# Reshaping a Nanobody Interface on Ferrous Iron Transport Protein A

An asparagine stands out at this site, a polar side chain with a leucine, a methionine and an isoleucine close by. It belongs to ferrous iron transport protein A from Bacillaceae, a small protein associated with bacterial iron uptake, and the binder is a nanobody. No binding has been measured here: structures and outcomes alike are computed predictions.

Target sequence: MLYLHELKIGESAQILDLKETHALIQARLHHLGISEACKVCMKNKLPFGGPCMIECGGQCISMRQNDLKAIRVSKI

Starting nanobody, the first reference: QVQLVESGGGVVQPGRSLRLSCAASGSISSIALEGWYRQAPGKQRELVASIYIGTGYTNYADSVKGRFTISRDNSKNTMYLQMNSLKPEDTAVYYCYATVPAAPLIGLTIHRGYWGQGTQVTVSS

Computed backbone of the complex, before any changes:
């Protein structure tokens, strides 16, 4: 089982499941058109559990690494 | 608005070095992340290296680790990519890239992205 925080910088994956993510974050992601089946690319990761920057659907967002731990993905 | 202009591309022999520059202008005080991408003929654009402006933290694609070094001169608002031990596989158009925070939300921040026009790097004997 692969989660989004495990993606290496430059790697891409498809989102499988967002349901373990905090409800407010799920709503924000859905508002941005980010959902299951979206292709996501890891663009940057800060050390010590700091924010990660991802790209999905032409949008670039940064999120806390702990929130990415709840997003299941399938590596592409 | 942010404008990015690359320079330093060229044709070099394998094993040689090149240094790319990316000068940023416009509303640059809010840039959060800069990086280099490359696109070889018939391939998708891929990340090469990135640098987080606030901390200076850098990341590299596995294919370039140990050979390429990203750096930034904050006084000149210019990012550099030092490319050593160049291989034919490094042949590509190199693009600089920057992000600016556009909308902080609870749990995430949306960024606006900007691209340069690209500079050609060709490694051949």

Numbering runs sequentially along each chain, so nanobody positions do not follow an antibody scheme. The asparagine is target N44. In the starting model, binder S50 and N59 hydrogen-bond to it and L33 packs against it. CDR2 residues Y52 and Y57 cover target L46, while CDR3 reaches target M53, C60, R28 and L32.

## 1. L33D, N59Q, T99W, H111Q

The first mutant combines L33D in CDR1, N59Q in CDR2, and T99W and H111Q in CDR3. It is predicted to bind worse than the reference. In the reference, L33 packs on target N44 and M53, N59 hydrogen-bonds to N44 and to the backbone of K45, T99 meets M53, and H111 contacts M53, C60, I61 and S62. The mutant's pose is too uncertain to show what replaces these contacts. One plausible cost is L33D, which sets a charge where a greasy side chain met M53, but the four edits are not separated.

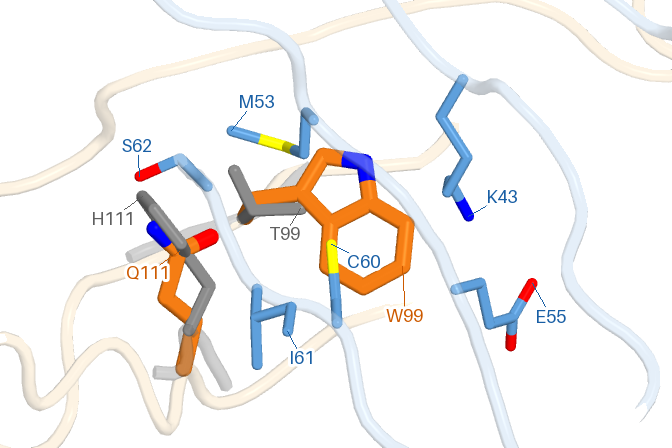
Close-up of H111Q and T99W laid onto the earlier pose, with the old side chains gray, the new ones orange and target residues K43, M53, E55, C60, I61 and S62 blue. Here and below, any dashes link polar atoms that lie close in one sampled model; the text goes by what most predictions agree on, which may be fewer bonds.

## 2. Y52V, Y57K, I106V, G107Q

Here Y52V and Y57K change CDR2, while I106V and G107Q change CDR3. Together they are expected to reduce affinity. Y52 packs on target L46, and Y57 on L46 and P47; I106 and G107 make only marginal contacts. The model offers no dependable pose for the mutant. Y57K may hurt by trading an aromatic ring for a charged chain beside L46 and P47, though any of the edits could contribute.

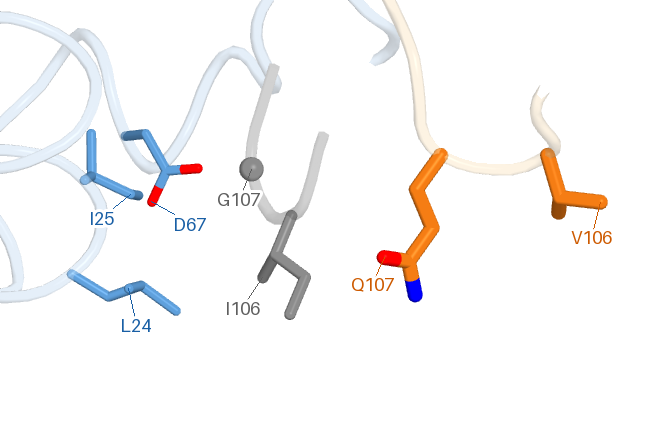
Close-up of G107Q and I106V laid onto the earlier pose, with target residues L24, I25 and D67.

## 3. Y52W, L108I

This mutant pairs Y52W in CDR2 with L108I in CDR3, and is predicted to bind far better than the reference. W52 keeps L46 and adds packing on target N44, K45, P51 and M53, with hydrogen bonds to N44 and to the backbone of K45. I108, where leucine met only L32, now also touches R28, L29, I61 and M63. A hydrogen bond from framework Y37 to K43 disappears. Tryptophan's larger aromatic surface probably helps, but the pair shares the credit. Both edits enter the new reference.

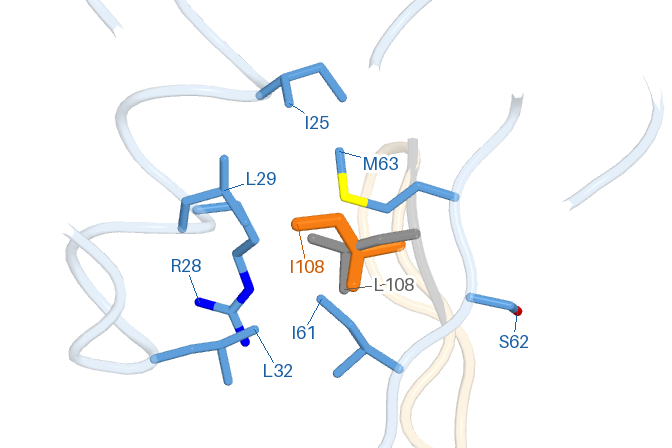
Close-up of L108I, with target residues I25, R28, L29, L32, I61, S62 and M63.

## 4. Y57L, L105E

With Y57L in CDR2 and L105E in CDR3, affinity is expected to fall far below the reference's. E105 still packs on target R28 and gains a salt bridge to it. L57, however, keeps L46 but loses P47, and W52 loses its packing on K45 and P51 and its hydrogen bond to the K45 backbone. Leucine has no aromatic ring to spread over this patch, a likely part of the loss. The new salt bridge does not make up for it in the prediction.

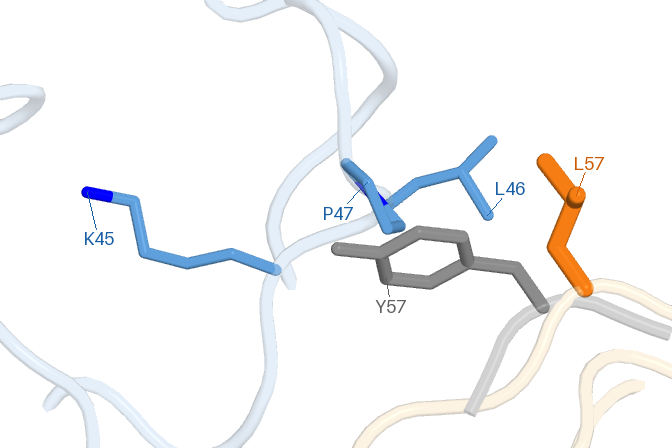
Close-up of Y57L, with target residues K45, L46 and P47.

## 5. L33Y, I108E

L33Y in CDR1 and I108E in CDR3 give a mutant predicted to bind far worse. In the reference, L33 packs on target N44 and M53, and I108 lies among R28, L29, L32, I61 and M63. No trustworthy pose emerges for the mutant. Glutamate's charge is probably poorly suited to that mostly greasy pocket, even with R28 at its side; the share owed to L33Y is unknown.

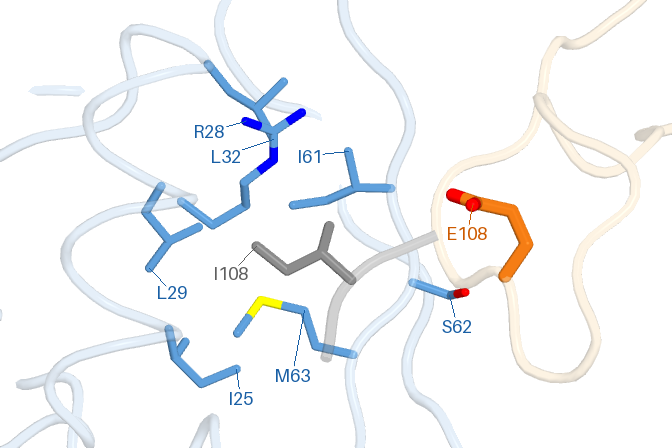
Close-up of I108E laid onto the earlier pose, with target residues I25, R28, L29, L32, I61, S62 and M63.

## 6. L33K, G107K, I108V, I110D

This set joins L33K in CDR1 to G107K, I108V and I110D in CDR3, and is expected to reduce affinity greatly. I110 packs on target L32 in the reference, and G107 passes close to I25, S62, M63 and D67. The mutant's contacts cannot be read with confidence. I110D plausibly contributes by placing a charge against L32, whereas I108V at least stays greasy. Nothing here isolates one edit.

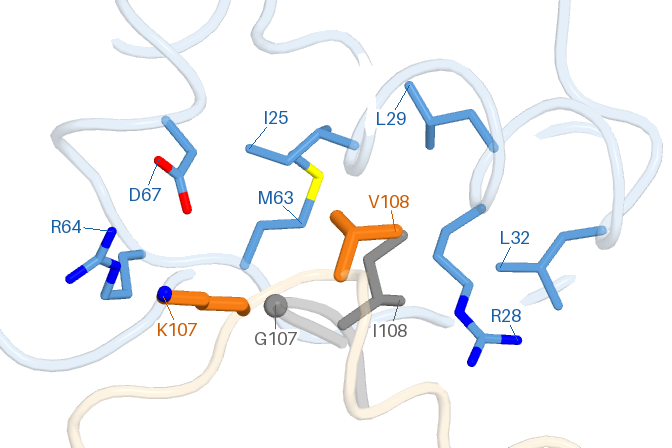
Close-up of I108V and G107K, with target residues I25, R28, L29, L32, M63, R64 and D67.

## 7. S50T, Y57L, T99Y, G107I

S50T and Y57L in CDR2 are combined with T99Y and G107I in CDR3; the mutant is predicted to bind far worse than the reference. There, S50 hydrogen-bonds to target N44, Y57 covers L46 and P47, and T99 packs on M53. The replacements settle into no reliable arrangement. G107I may crowd the interface, since glycine has no side chain and isoleucine is bulky, but the result belongs to the whole set.

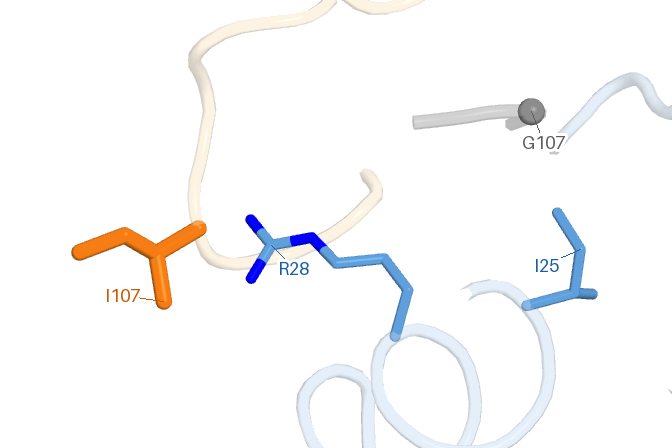
Close-up of G107I laid onto the earlier pose, with target residues I25 and R28.

## 8. S50W, Y57S, G107Y, I110A

Another set of four, S50W and Y57S in CDR2 with G107Y and I110A in CDR3, is expected to weaken affinity severely. The reference's S50 hydrogen bond to target N44, its Y57 packing on L46 and P47, and its I110 contact with L32 all come into question, because the predicted pose is unreliable. Tryptophan is far larger than serine, so S50W could crowd N44. The edits remain entangled.

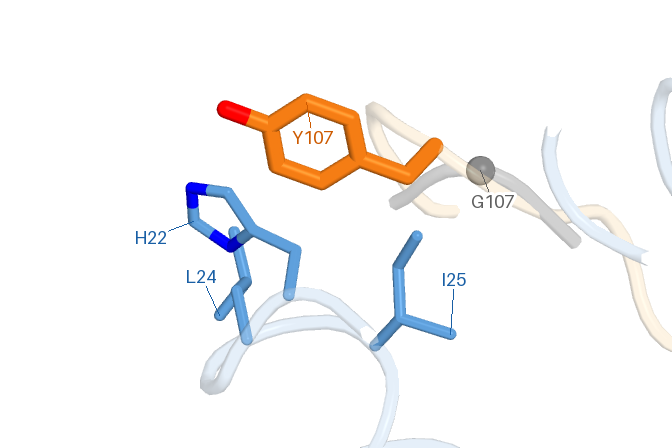
Close-up of G107Y, with target residues H22, L24 and I25.

## 9. L33I, Y57S

L33I in CDR1 and Y57S in CDR2 make a mutant that is predicted to bind far worse. L33I is a mild change between greasy side chains of equal size, at a position facing target N44 and M53. Y57S is drastic: serine is small and polar, and likely covers little of L46 and P47. That makes it the stronger suspect, though without a dependable pose or a separate test it remains one.

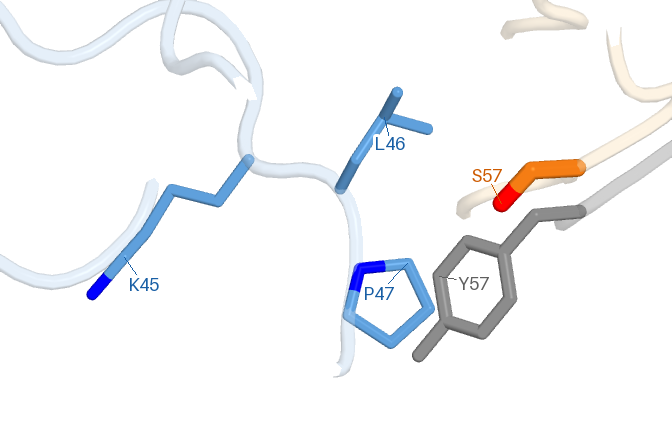
Close-up of Y57S, with target residues K45, L46 and P47.

## 10. E34M, T99Y

E34M in CDR1 and T99Y in CDR3 yield a mutant predicted to bind better than the reference. Y99 keeps the packing on target M53 and adds C60. Position 34 has no steady target contact before or after, so its part is unexplained. Tyrosine's broader aromatic surface is a reasonable source of gain, but the edits were not tried apart. Both are carried into the new reference.

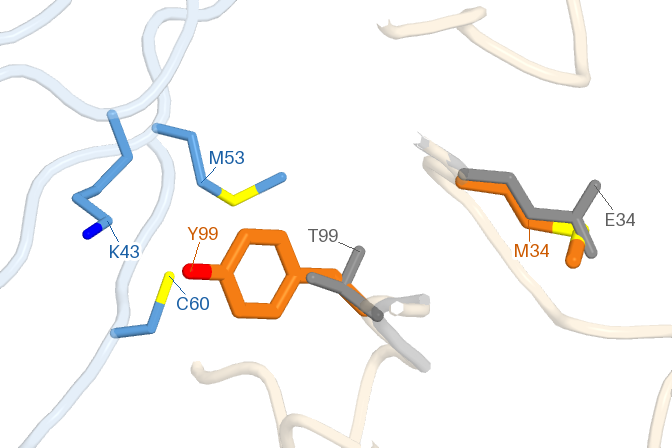
Close-up of T99Y and E34M, with target residues K43, M53 and C60.

## 11. Y57R, I106M

Y57R in CDR2 and I106M in CDR3 are together expected to reduce affinity by a large margin. Y57 had packed on target L46 and P47, and I106 had brushed I25 and R28. The new pose is not confident. Arginine brings a positive charge in place of an aromatic ring, probably a poor exchange beside leucine and proline; I106M may also contribute.

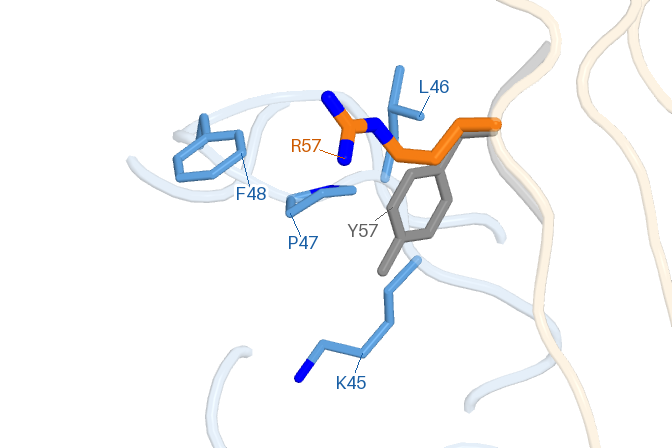
Close-up of Y57R laid onto the earlier pose, with target residues K45, L46, P47 and F48.

## 12. I28V, Y99L, V100A, I106P

I28V in CDR1 joins Y99L, V100A and I106P in CDR3, and the mutant is predicted to bind worse than the reference. Its contacts hardly explain this. L99 still packs on target M53 and C60, P106 stays at the margin near L24, I25 and R28, and positions 28 and 100 have no steady contact. Losing the aromatic ring at 99 may matter, but that is only a possibility.

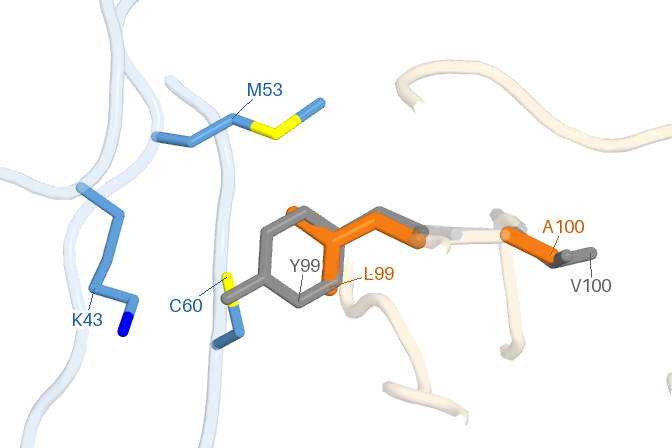
Close-up of Y99L and V100A, with target residues K43, M53 and C60.

## 13. I106P, I110V

With I106P and I110V, both in CDR3, predicted affinity is essentially unchanged, and the reference stays. P106 gains packing on target R28 and a hydrogen bond from its own backbone to that residue, while V110 keeps the contact with L32. Valine is greasy like isoleucine, which fits the retained packing. The added contacts at R28 bring no clear predicted benefit.

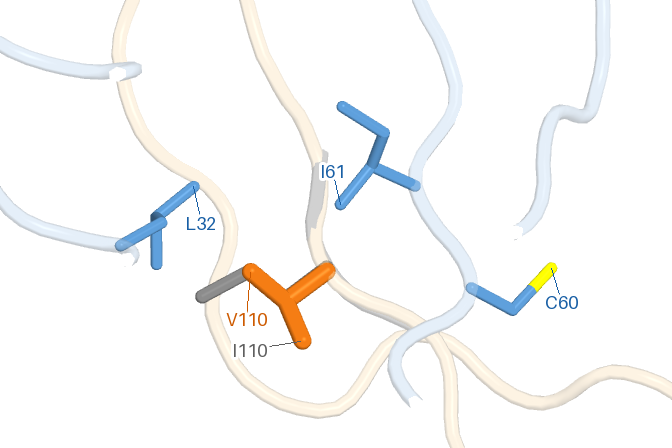
Close-up of I110V, with target residues L32, C60 and I61.

## 14. W52L, I108Q

W52L in CDR2 and I108Q in CDR3 produce a mutant predicted to bind far worse. W52 had packed broadly from target N44 to M53 and hydrogen-bonded to N44 and the K45 backbone; I108 had filled the pocket around L29, L32 and I61. No firm pose replaces them. A leucine side chain cannot hydrogen-bond, so W52L probably costs those links, while the effect of I108Q is not separated.

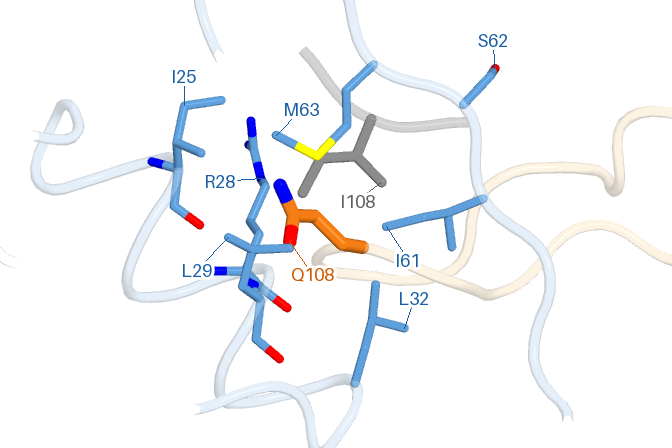
Close-up of I108Q laid onto the earlier pose, with target residues I25, R28, L29, L32, I61, S62 and M63.

## 15. L33M, Y57L, Y97L, I108V

L33M, Y57L, Y97L and I108V span all three CDRs, and the mutant is expected to have far lower affinity than the reference. M33 keeps target N44 and M53. L57 loses P47, V108 loses L32, and L97 gives up a marginal touch on N44. Elsewhere, W52 loses its packing on K45 and its hydrogen bond to that backbone, and N59 loses its hydrogen bond to N44. W52 also lost its K45 contacts in the earlier mutant with Y57L, which suggests that Y57's ring helps support W52.

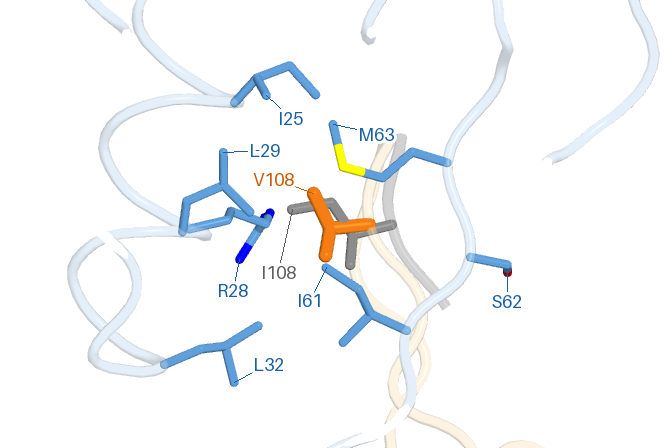
Close-up of I108V, with target residues I25, R28, L29, L32, I61, S62 and M63.

## 16. T55V, T58K, I110V, G113L

T55V and T58K in CDR2, with I110V and G113L in CDR3, are expected to enhance affinity over the reference. V55 still packs on target L46 and V110 on L32, while K58, like T58, has no steady contact. The visible gain is L113, whose greasy side chain packs on C60 where glycine had none to offer. That may explain part of the improvement, but the set is not dissected. All four edits join the new reference.

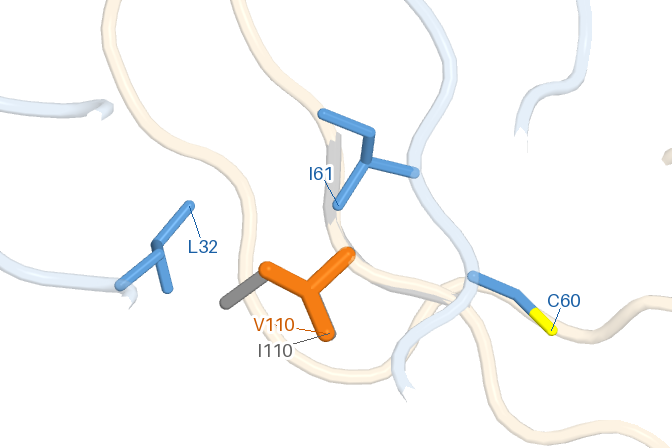
Close-up of I110V, with target residues L32, C60 and I61.

## 17. L33F, W52Y

L33F in CDR1 and W52Y in CDR2 give a mutant predicted to bind far worse. F33 keeps target N44 and M53, but Y52 retains only L46, losing N44, K45 and P51 along with both hydrogen bonds. V55 also leaves L46, and H111 no longer packs on S62. Tyrosine's smaller ring system probably cannot cover what tryptophan does, although L33F may add to the loss.

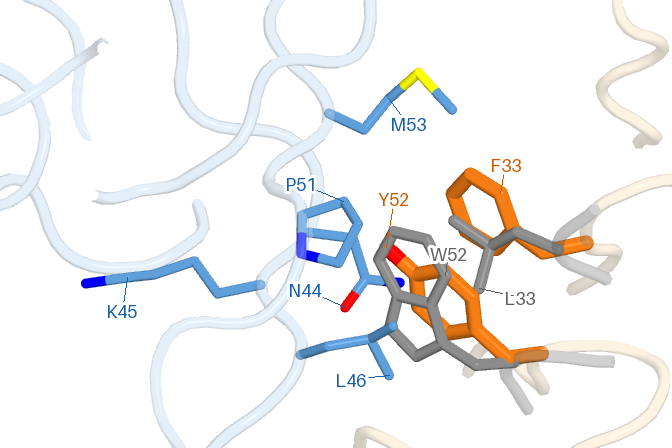
Close-up of W52Y and L33F, with target residues N44, K45, L46, P51 and M53.

## The best design and what this target wants

The overall best is the mutant with T55V, T58K, I110V and G113L, added to Y52W, L108I, E34M and T99Y. It is predicted to bind far better than the starting nanobody.

Final nanobody: QVQLVESGGGVVQPGRSLRLSCAASGSISSIALMGWYRQAPGKQRELVASIWIGVGYKNYADSVKGRFTISRDNSKNTMYLQMNSLKPEDTAVYYCYAYVPAAPLIGITVHRLYWGQGTQVTVSS

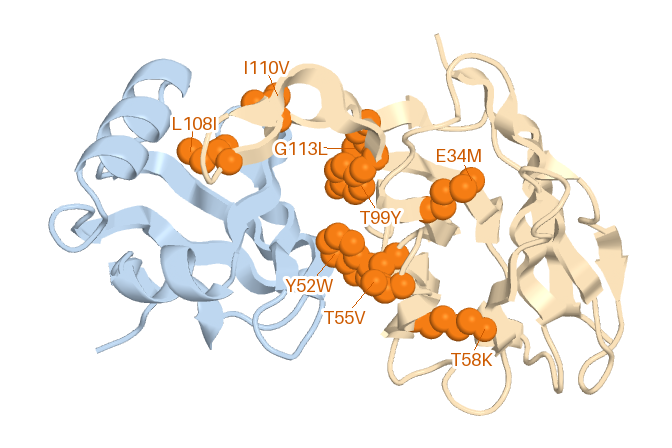
The whole final complex, with the target pale blue, the binder pale orange and the side chains that differ from the start shown as orange spheres.

The predictions favor a broad aromatic at binder position 52, where tryptophan packs along target N44, K45, L46 and P51 and also hydrogen-bonds. They favor keeping Y57 beside it on L46 and P47: every mutant that replaced it, with lysine, leucine, serine or arginine, was predicted to be worse, though always with other edits present. L33 is similar, since no replacement appeared in an improved design, even when its contacts survived.

In CDR3, position 108 wants a greasy side chain for the pocket of R28, L29, I61 and M63. Isoleucine is the best supported; glutamate and glutamine came only in far weaker predicted binders, as did valine, always in company. Position 110 suits isoleucine or valine against L32. Tyrosine at 99 and leucine at 113 offer nonpolar surface to C60, with tyrosine also covering M53. Polar contacts still count: S50 and N59 hydrogen-bond to N44, and H111 to S62, so these side chains are sensible to keep.

What the predictions advise against is charge at 57, 108 or 110, and any side chain at G107, though none of these was tested alone. Nor should a new salt bridge to R28 be expected to repay lost packing around L46 and P47.